Side-chain substitutions in a minibinder for a Bacillota mRNA interferase

We start with an 84-residue minibinder that lays its second and third helices against its target, an mRNA interferase from Bacillota. Every structure and every statement about binding here comes from prediction, and none from measurement.

The target sequence: MLRNNWSYRRGDIYLADLGEHRGHIQGGIRPVINIQNNSGSFFGPTLIVVPLTTELKKLKQPTHYVLNKQHGLNEPSMSVAEQIVTINKGQIIKYLGRTSQKHMQRIDESIRASLHLDPEDPFPIPECVEFP

The starting design: NEVLKRVLWVLENFGKMSDDERAFRTFQVAFDLQEEYGSIEEYKELVELMDEFGEDLQDTRYGGEEILYELIDKAIPIVKKHLQ

Co-folded model of the target and the binder:
Amino acid sequence: MLRNNWSYRRGDIYLADLGEHRGHIQGGIRPVINIQNNSGSFFGPTLIVVPLTTELKKLKQPTHYVLNKQHGLNEPSMSVAEQIVTINKGQIIKYLGRTSQKHMQRIDESIRASLHLDPEDPFPIPECVEFP
Amino acid sequence: NEVLKRVLWVLENFGKMSDDERAFRTFQVAFDLQEEYGSIEEYKELVELMDEFGEDLQDTRYGGEEILYELIDKAIPIVKKHLQ
Repeated sequence: MLRNNWSYRRGDIYLADLGEHRGHIQGGIRPVINIQNNSGSFFGPTLIVVPLTTELKKLKQPTHYVLNKQHGLNEPSMSVAEQIVTINKGQIIKYLGRTSQKHMQRIDESIRASLHLDPEDPFPIPECVEFP
Repeated sequence: NEVLKRVLWVLENFGKMSDDERAFRTFQVAFDLQEEYGSIEEYKELVELMDEFGEDLQDTRYGGEEILYELIDKAIPIVKKHLQ
């Protein structure tokens, strides 16, 4: 489907085969967003991606962001940054489109929340629930 | 036309919905509105307003829902005008 000299870039949306669902880990054939830097995307055999789902649940989780633009998607789709995964480029079925810089900034926010990349935890667990 | 009626229904019933239902219905009608009317200048204000509504829905996760209802109050008369 892709040209032999395809240039993979951060923000690309691909349809990819993630393999079997493994418990709560997303699987199956679904859209993914490439979040890997452009150098790694261009030269390496793999991509680091965030899967998309059409199940728009738990919107209040800061690791979720709904892409409300087409970008080659047929329905509103939610990125699930807590499920960052590495895929081989051979798992890519086709190119769907490229998200906007605006939407990548929102996805970046969700990734930072998921990986605790900010200096302080903006989403602490409730004080009344911690125990040994 | 049918998309516009669905948009109006979501706006008028938003307060009665759960968080998951709000997400599901809001983003679907906003997506459909952009798909059908996004290139039509007459509908530009409504399309942009519904896009803003969806973004604000995600931005008010921990409170501040007042902005959502302000946008609803602004959007309802615009939708009704297009349905006339």

On the binder's second helix, Phe27 rests on a largely hydrophobic patch around target Leu56, Leu59 and Val66, and Phe31 lies along a neighboring loop. From the third helix, Gln58 and Arg61 hydrogen-bond to the target's backbone, while acidic side chains pair with target Lys69, Lys102 and Arg106. This design is our first reference, meaning the best so far. Each mutant is made from the reference and compared with it, and every substitution is in the binder.

The first mutant has tryptophan in place of Phe31 and aspartate in place of Gln34. Both original residues touch target Lys69, and the phenylalanine also meets target Gln70 and Asn74 through Pro76. Computed binding goes up, and this becomes the reference. The larger ring adds target Asn68 and Leu73 and a hydrogen bond to the backbone of target Asn74, while the aspartate forms a salt bridge with target Lys69. Either could account for the gain.

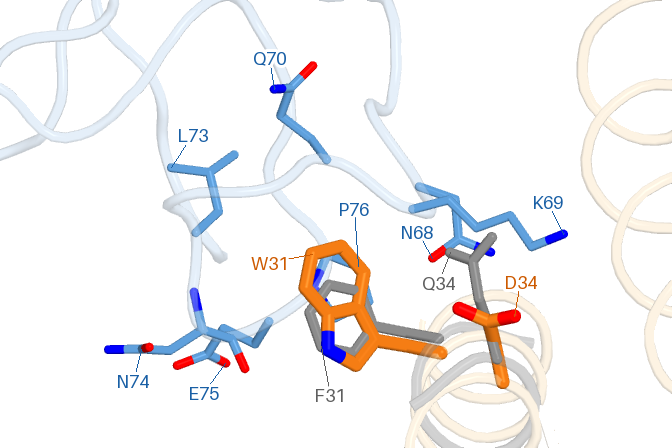
Tryptophan in place of Phe31 and aspartate in place of Gln34 near target Lys69 and Asn74, with old side chains gray, new ones orange and target residues blue. Here and below, any dashes link polar atoms that lie close in one sampled model; a bond that most other predictions lack is treated as absent in the text.

Next comes tyrosine in place of Phe27, on the hydrophobic patch, with arginine in place of Glu55, which pairs with target Lys102 and Arg106. Predicted binding is weaker, so the reference stands. The tyrosine keeps the same neighbors, but the arginine finds no lasting partner. Reversing a charge beside two basic residues is a likely cost, though the added hydroxyl may matter too.

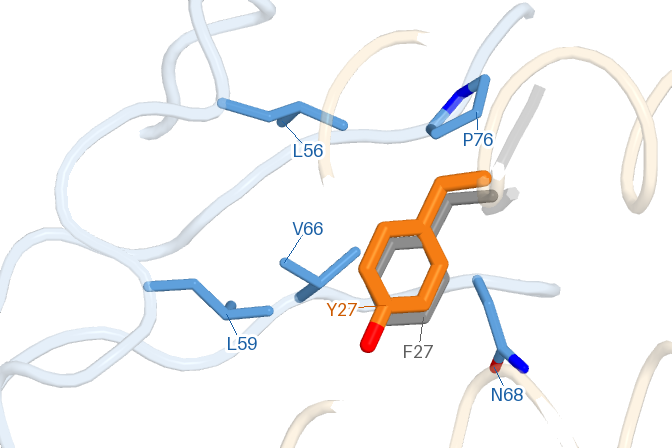
Tyrosine in place of Phe27, among target Leu56, Leu59 and Val66.

Now take phenylalanine in place of Asp20, tyrosine in place of Phe27 and phenylalanine in place of Tyr62. Asp20 touches target Lys57 and hydrogen-bonds to the backbone of target Lys58, Phe27 covers the patch, and Tyr62 grazes target Lys60 and Pro62. Computed binding goes down sharply. The binder cannot be placed reliably, so we have no new contacts to read. One suspect is position 20, where phenylalanine cannot make the side-chain hydrogen bond.

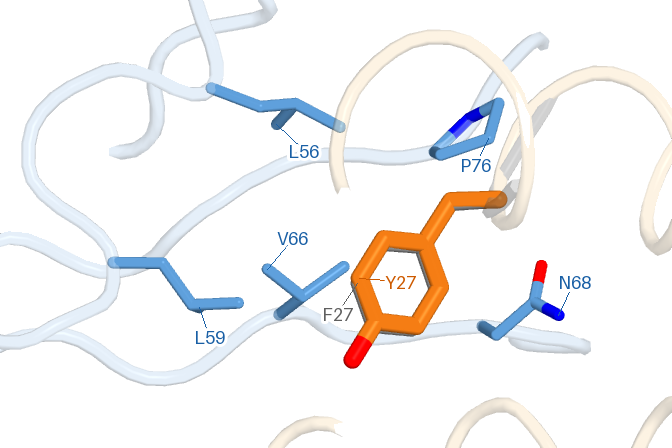
Tyrosine in place of Phe27, with target Leu56, Leu59, Val66, Asn68 and Pro76.

Consider leucine in place of Asp34, the partner of target Lys69, and alanine in place of Leu57, which leans on target Leu59. The pair is predicted to be strongly deleterious, and no dependable arrangement of the complex emerges. Giving up a salt bridge and trimming a hydrophobic contact could both contribute.

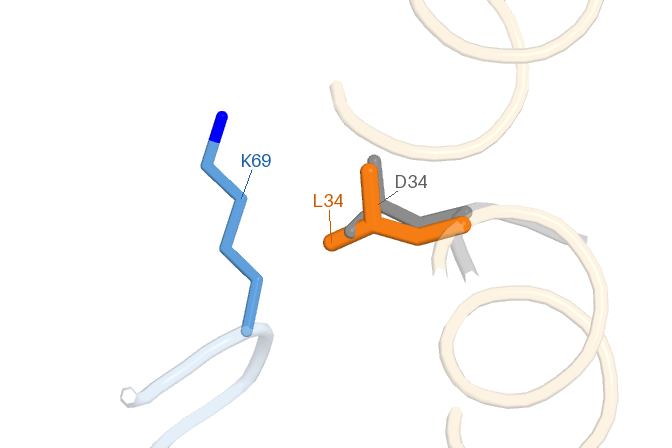
Leucine in place of Asp34, beside target Lys69.

The next mutant has just glycine in place of Phe24, whose ring only brushes target Leu56. The modelled interaction gets stronger, and Gly24 joins Trp31 and Asp34 in the reference. The glycine is just as marginal a neighbor of that leucine, so the contacts do not explain the gain.

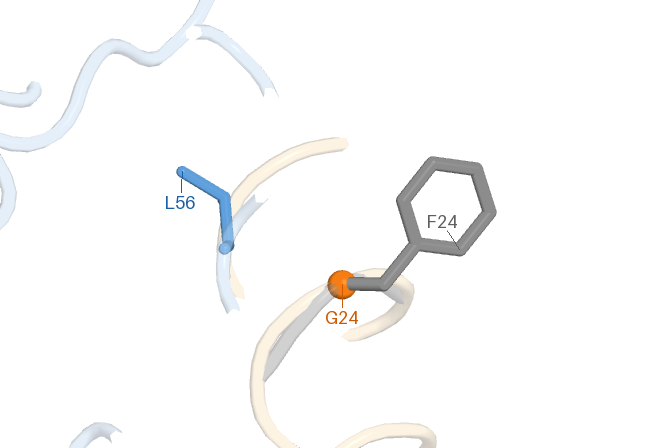
Glycine in place of Phe24, near target Leu56.

On the third helix, we have arginine in place of Leu57 and tyrosine in place of Asp59. The leucine sits against target Leu59, and the aspartate pairs with target Arg106. Predicted binding is much weaker. The arginine merely skims target Pro62, His64, Tyr65 and Ser110, and the tyrosine makes no steady contact. Binder Glu55 also loses its bridge to target Arg106, and binder Gln58 its hydrogen bond to target Val66, which suggests that the helix has shifted.

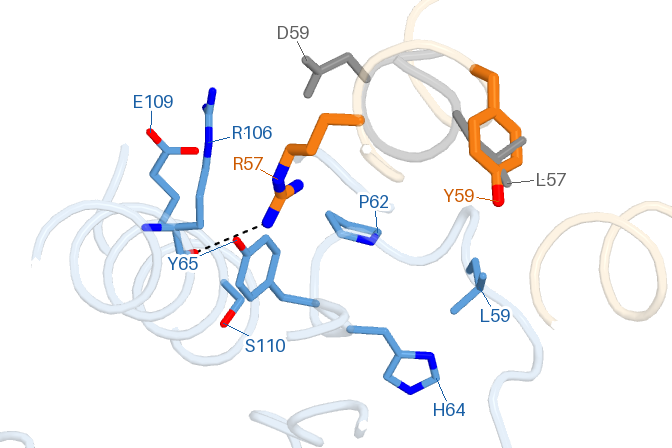
Arginine in place of Leu57 and tyrosine in place of Asp59 near target Leu59, Tyr65 and Arg106, with the old binder overlaid on the new pose.

Another mutant carries alanine in place of Leu4, which has no regular contact with the target, and phenylalanine in place of Trp31, which spans the target loop from Asn68 to Pro76. Computed binding goes down. The smaller ring reaches only target Asn74 through Pro76, and binder Asp34 loses its salt bridge. Reduced coverage of the loop is the likely reason, although an effect of Ala4 on the fold is possible.

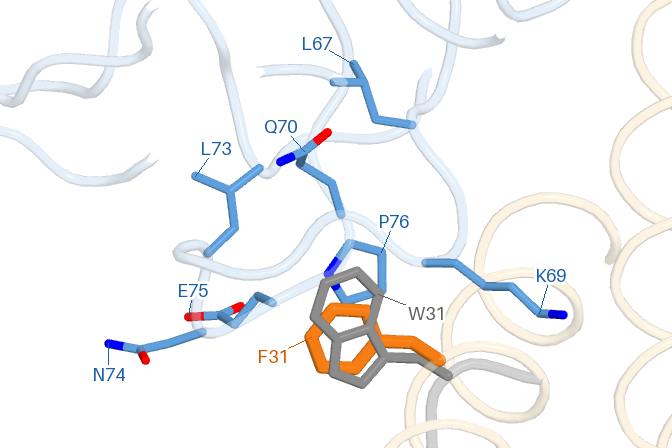
Phenylalanine in place of Trp31, beside target Lys69 and Leu73 through Pro76.

Now we combine leucine in place of Phe27, histidine in place of Asp51 and glutamine in place of Arg61. Phe27 occupies the patch, Asp51 bridges target Lys69 and Lys102, and Arg61 hydrogen-bonds to the backbone of target Leu59 and His64. The modelled interaction gets far weaker. Leucine touches only target Val66, histidine trades the salt bridges for a hydrogen bond to target Asn68, and glutamine stays near target Lys60 and Pro62 without the backbone bonds. Any of these losses could be responsible.

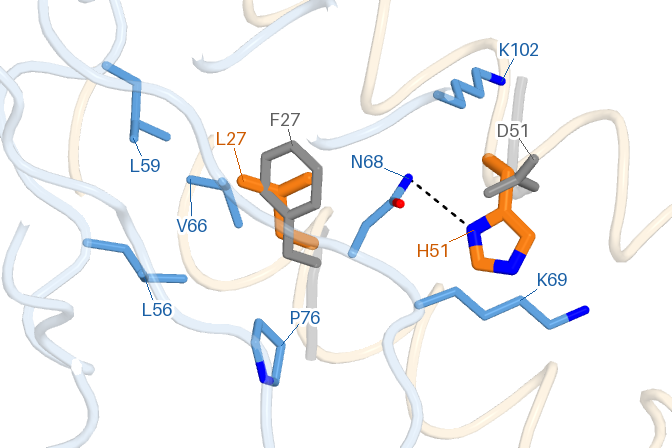
Leucine in place of Phe27 and histidine in place of Asp51, with target Val66, Asn68, Lys69 and Lys102.

What about valine in place of Gly24, methionine in place of Phe27 and phenylalanine in place of Gln58? Gly24 hardly reaches target Leu56, Phe27 covers the patch, and Gln58 lies against target Leu59 and Tyr65 while hydrogen-bonding to the backbone of target Val66. Predicted binding is far weaker, with the binder's position left uncertain. Plausibly the patch misses its flat ring, or a bulky nonpolar group is unsuited to position 58.

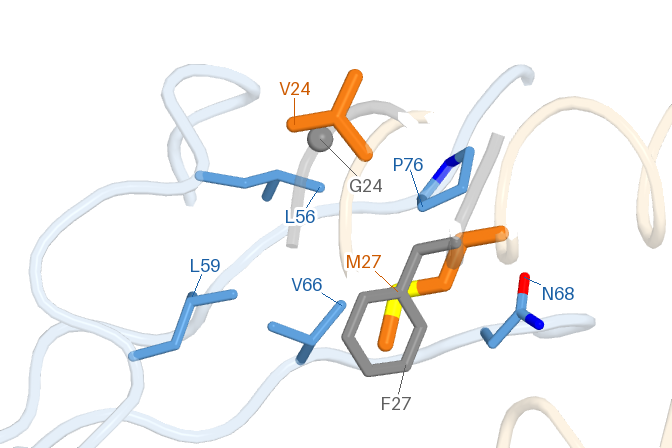
Methionine in place of Phe27 and valine in place of Gly24, near target Leu56, Leu59 and Val66.

Here is a single substitution, lysine in place of Leu57, the neighbor of target Leu59. It is predicted to be strongly deleterious, and it yields no trustworthy pose. This time the effect belongs to one position. The likely explanation is that a charged side chain is a poor replacement in a leucine-to-leucine contact.

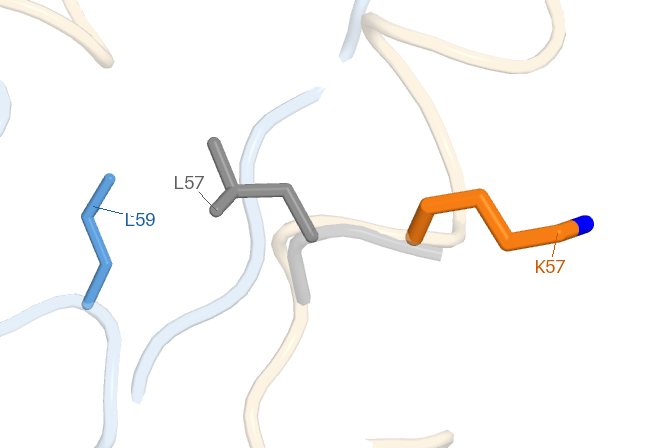
Lysine in place of Leu57, beside target Leu59.

We turn to tyrosine in place of Gly24, histidine in place of Gln28 and asparagine in place of Gln58. Gly24 is at the fringe of target Leu56, Gln28 touches target Pro76, and Gln58 meets target Leu59, Tyr65 and Val66. Computed binding goes up, and all three enter the reference. Tyr24 and His28 keep their predecessors' contacts, while the shorter Asn58 lets go of target Leu59 but retains the backbone hydrogen bond. Binder Glu55 gains a hydrogen bond to target Tyr65, and binder Arg61 one to the backbone of target Pro62. The third helix may be seated better, but we cannot credit any one substitution.

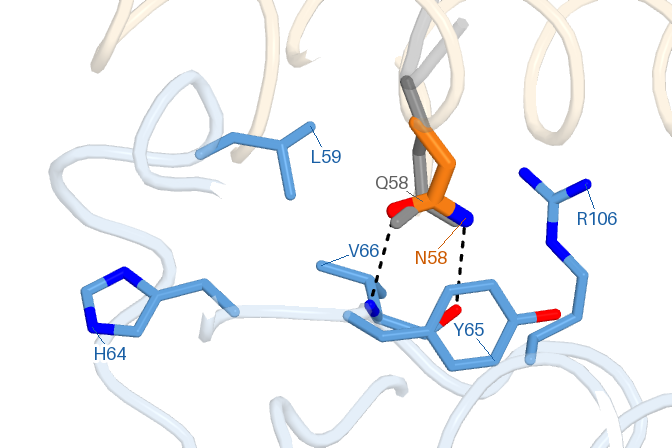
Asparagine in place of Gln58, with target Leu59, Tyr65 and Val66.

From there we try aspartate in place of Asn58, which bonds to the backbone of target Val66, and histidine in place of Tyr62, which now hydrogen-bonds to target Glu109. The modelled interaction gets much weaker. Both bonds disappear, and binder Glu55 loses target Tyr65 and Arg106. Aspartate still touches target Tyr65, but it lacks the amide's hydrogen-bond donor, which may be what this site needs.

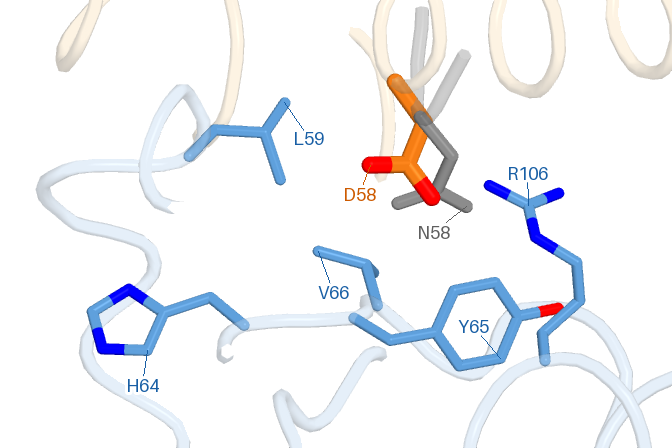
Aspartate in place of Asn58, near target Tyr65, Val66 and Arg106.

The following mutant pairs phenylalanine in place of Trp31, on the target loop, with lysine in place of Glu35, which has no steady target partner. Predicted binding is weaker. The lysine finds no partner either, and the smaller ring gives up target Asn68, Lys69 and Leu73. This again suggests that the loop suits the broad indole of tryptophan, although the charge reversal may contribute.

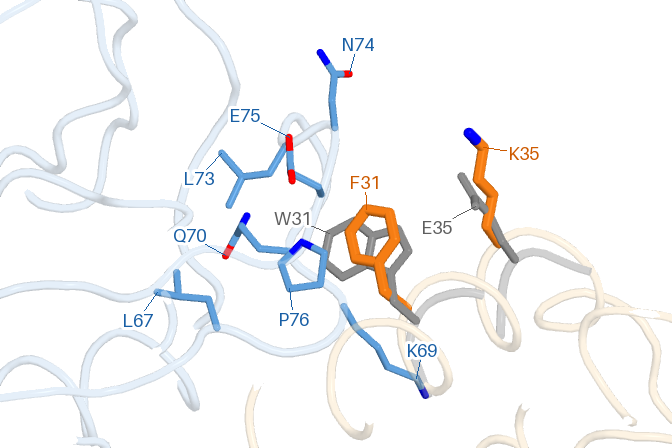
Phenylalanine in place of Trp31 and lysine in place of Glu35, near target Lys69, Leu73 and Pro76.

Then we have asparagine in place of His28, phenylalanine in place of Leu57 and glycine in place of Asn58. The old residues rest on target Pro76, Leu59 and Tyr65, respectively. Computed binding goes down steeply. Asn28 keeps its contact and Phe57 reaches target Leu59 and Lys60, but glycine only grazes target Leu59. The missing hydrogen bond to target Val66 is a plausible cause, as is glycine's tendency to loosen a helix.

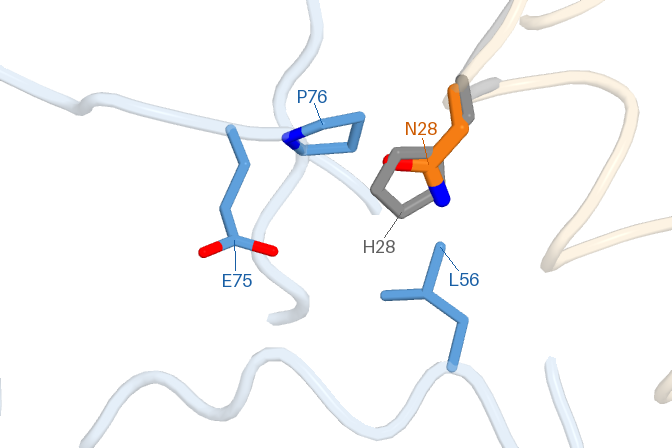
Asparagine in place of His28, with target Leu56, Glu75 and Pro76.

Take glutamate in place of Asp20, which meets target Lys57 and Lys58, together with threonine in place of Leu57, beside target Leu59. The combination is predicted to be highly deleterious. Glutamate still touches target Lys57 but loses the backbone hydrogen bond, and threonine scarcely reaches the target leucine. One side chain may be too long, and the other too short and polar.

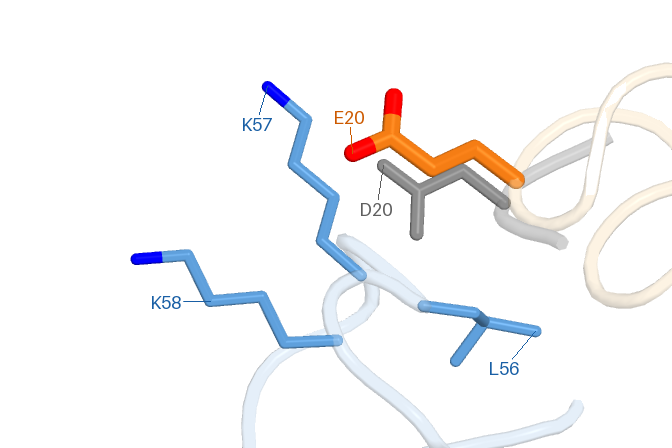
Glutamate in place of Asp20, beside target Leu56, Lys57 and Lys58.

Now comes phenylalanine in place of Asp20 with leucine in place of Phe27, changing the residues that meet the backbone of target Lys58 and the hydrophobic patch. Predicted binding is much weaker, and the complex has no convincing geometry. Each substitution has appeared in an earlier unfavorable mutant, but never alone, so we can only suspect the loss of the hydrogen bond and of the ring on the patch.

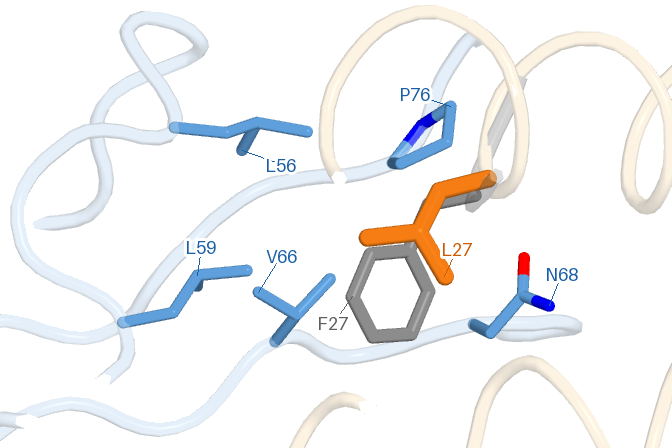
Leucine in place of Phe27, among target Leu56, Leu59 and Val66.

We also have isoleucine in place of Phe27, on the patch, and aspartate in place of Glu65, a binder loop residue paired with target Lys60. The modelled interaction gets far weaker. Isoleucine keeps target Leu56, Val66 and Pro76 but misses target Leu59 and Asn68, and the aspartate holds on to nothing. Both side chains probably lack the necessary reach.

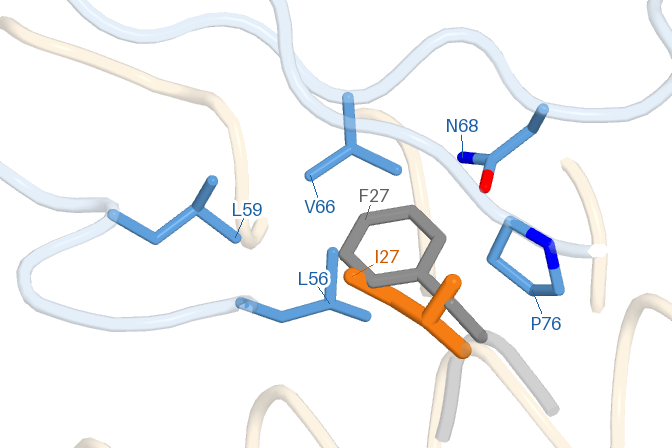
Isoleucine in place of Phe27, with target Leu56, Leu59, Val66, Asn68 and Pro76.

The best design overall therefore carries Tyr24, His28, Trp31, Asp34 and Asn58. Its interface is modelled with confidence, and its predicted binding is far stronger than that of the start.

Its sequence: NEVLKRVLWVLENFGKMSDDERAYRTFHVAWDLDEEYGSIEEYKELVELMDEFGEDLNDTRYGGEEILYELIDKAIPIVKKHLQ

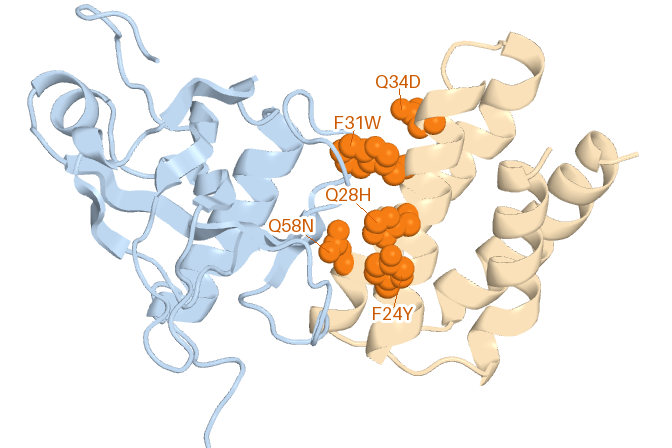
The whole final complex, with the target pale blue, the binder pale orange and side chains that differ from the start as orange spheres.

So what does this target want from a binder? The predictions favor phenylalanine at 27 on the hydrophobic patch, tryptophan at 31 along the loop, and leucine at 57 against target Leu59. They favor hydrogen bonds to the target's backbone from Asp20, Arg61 and an amide at 58. Around these, they favor acidic residues at binder positions 19, 34, 51, 55, 59 and 65, facing target Lys60, Lys69, Lys102 and Arg106. Position 24 accommodates both glycine and tyrosine.

The clearest thing to avoid is lysine at 57. With less certainty, because these substitutions come in combinations, the predictions also disfavor replacing Phe27, shrinking Trp31, giving up the backbone hydrogen bonds, and removing or reversing the negative charges that meet this basic surface.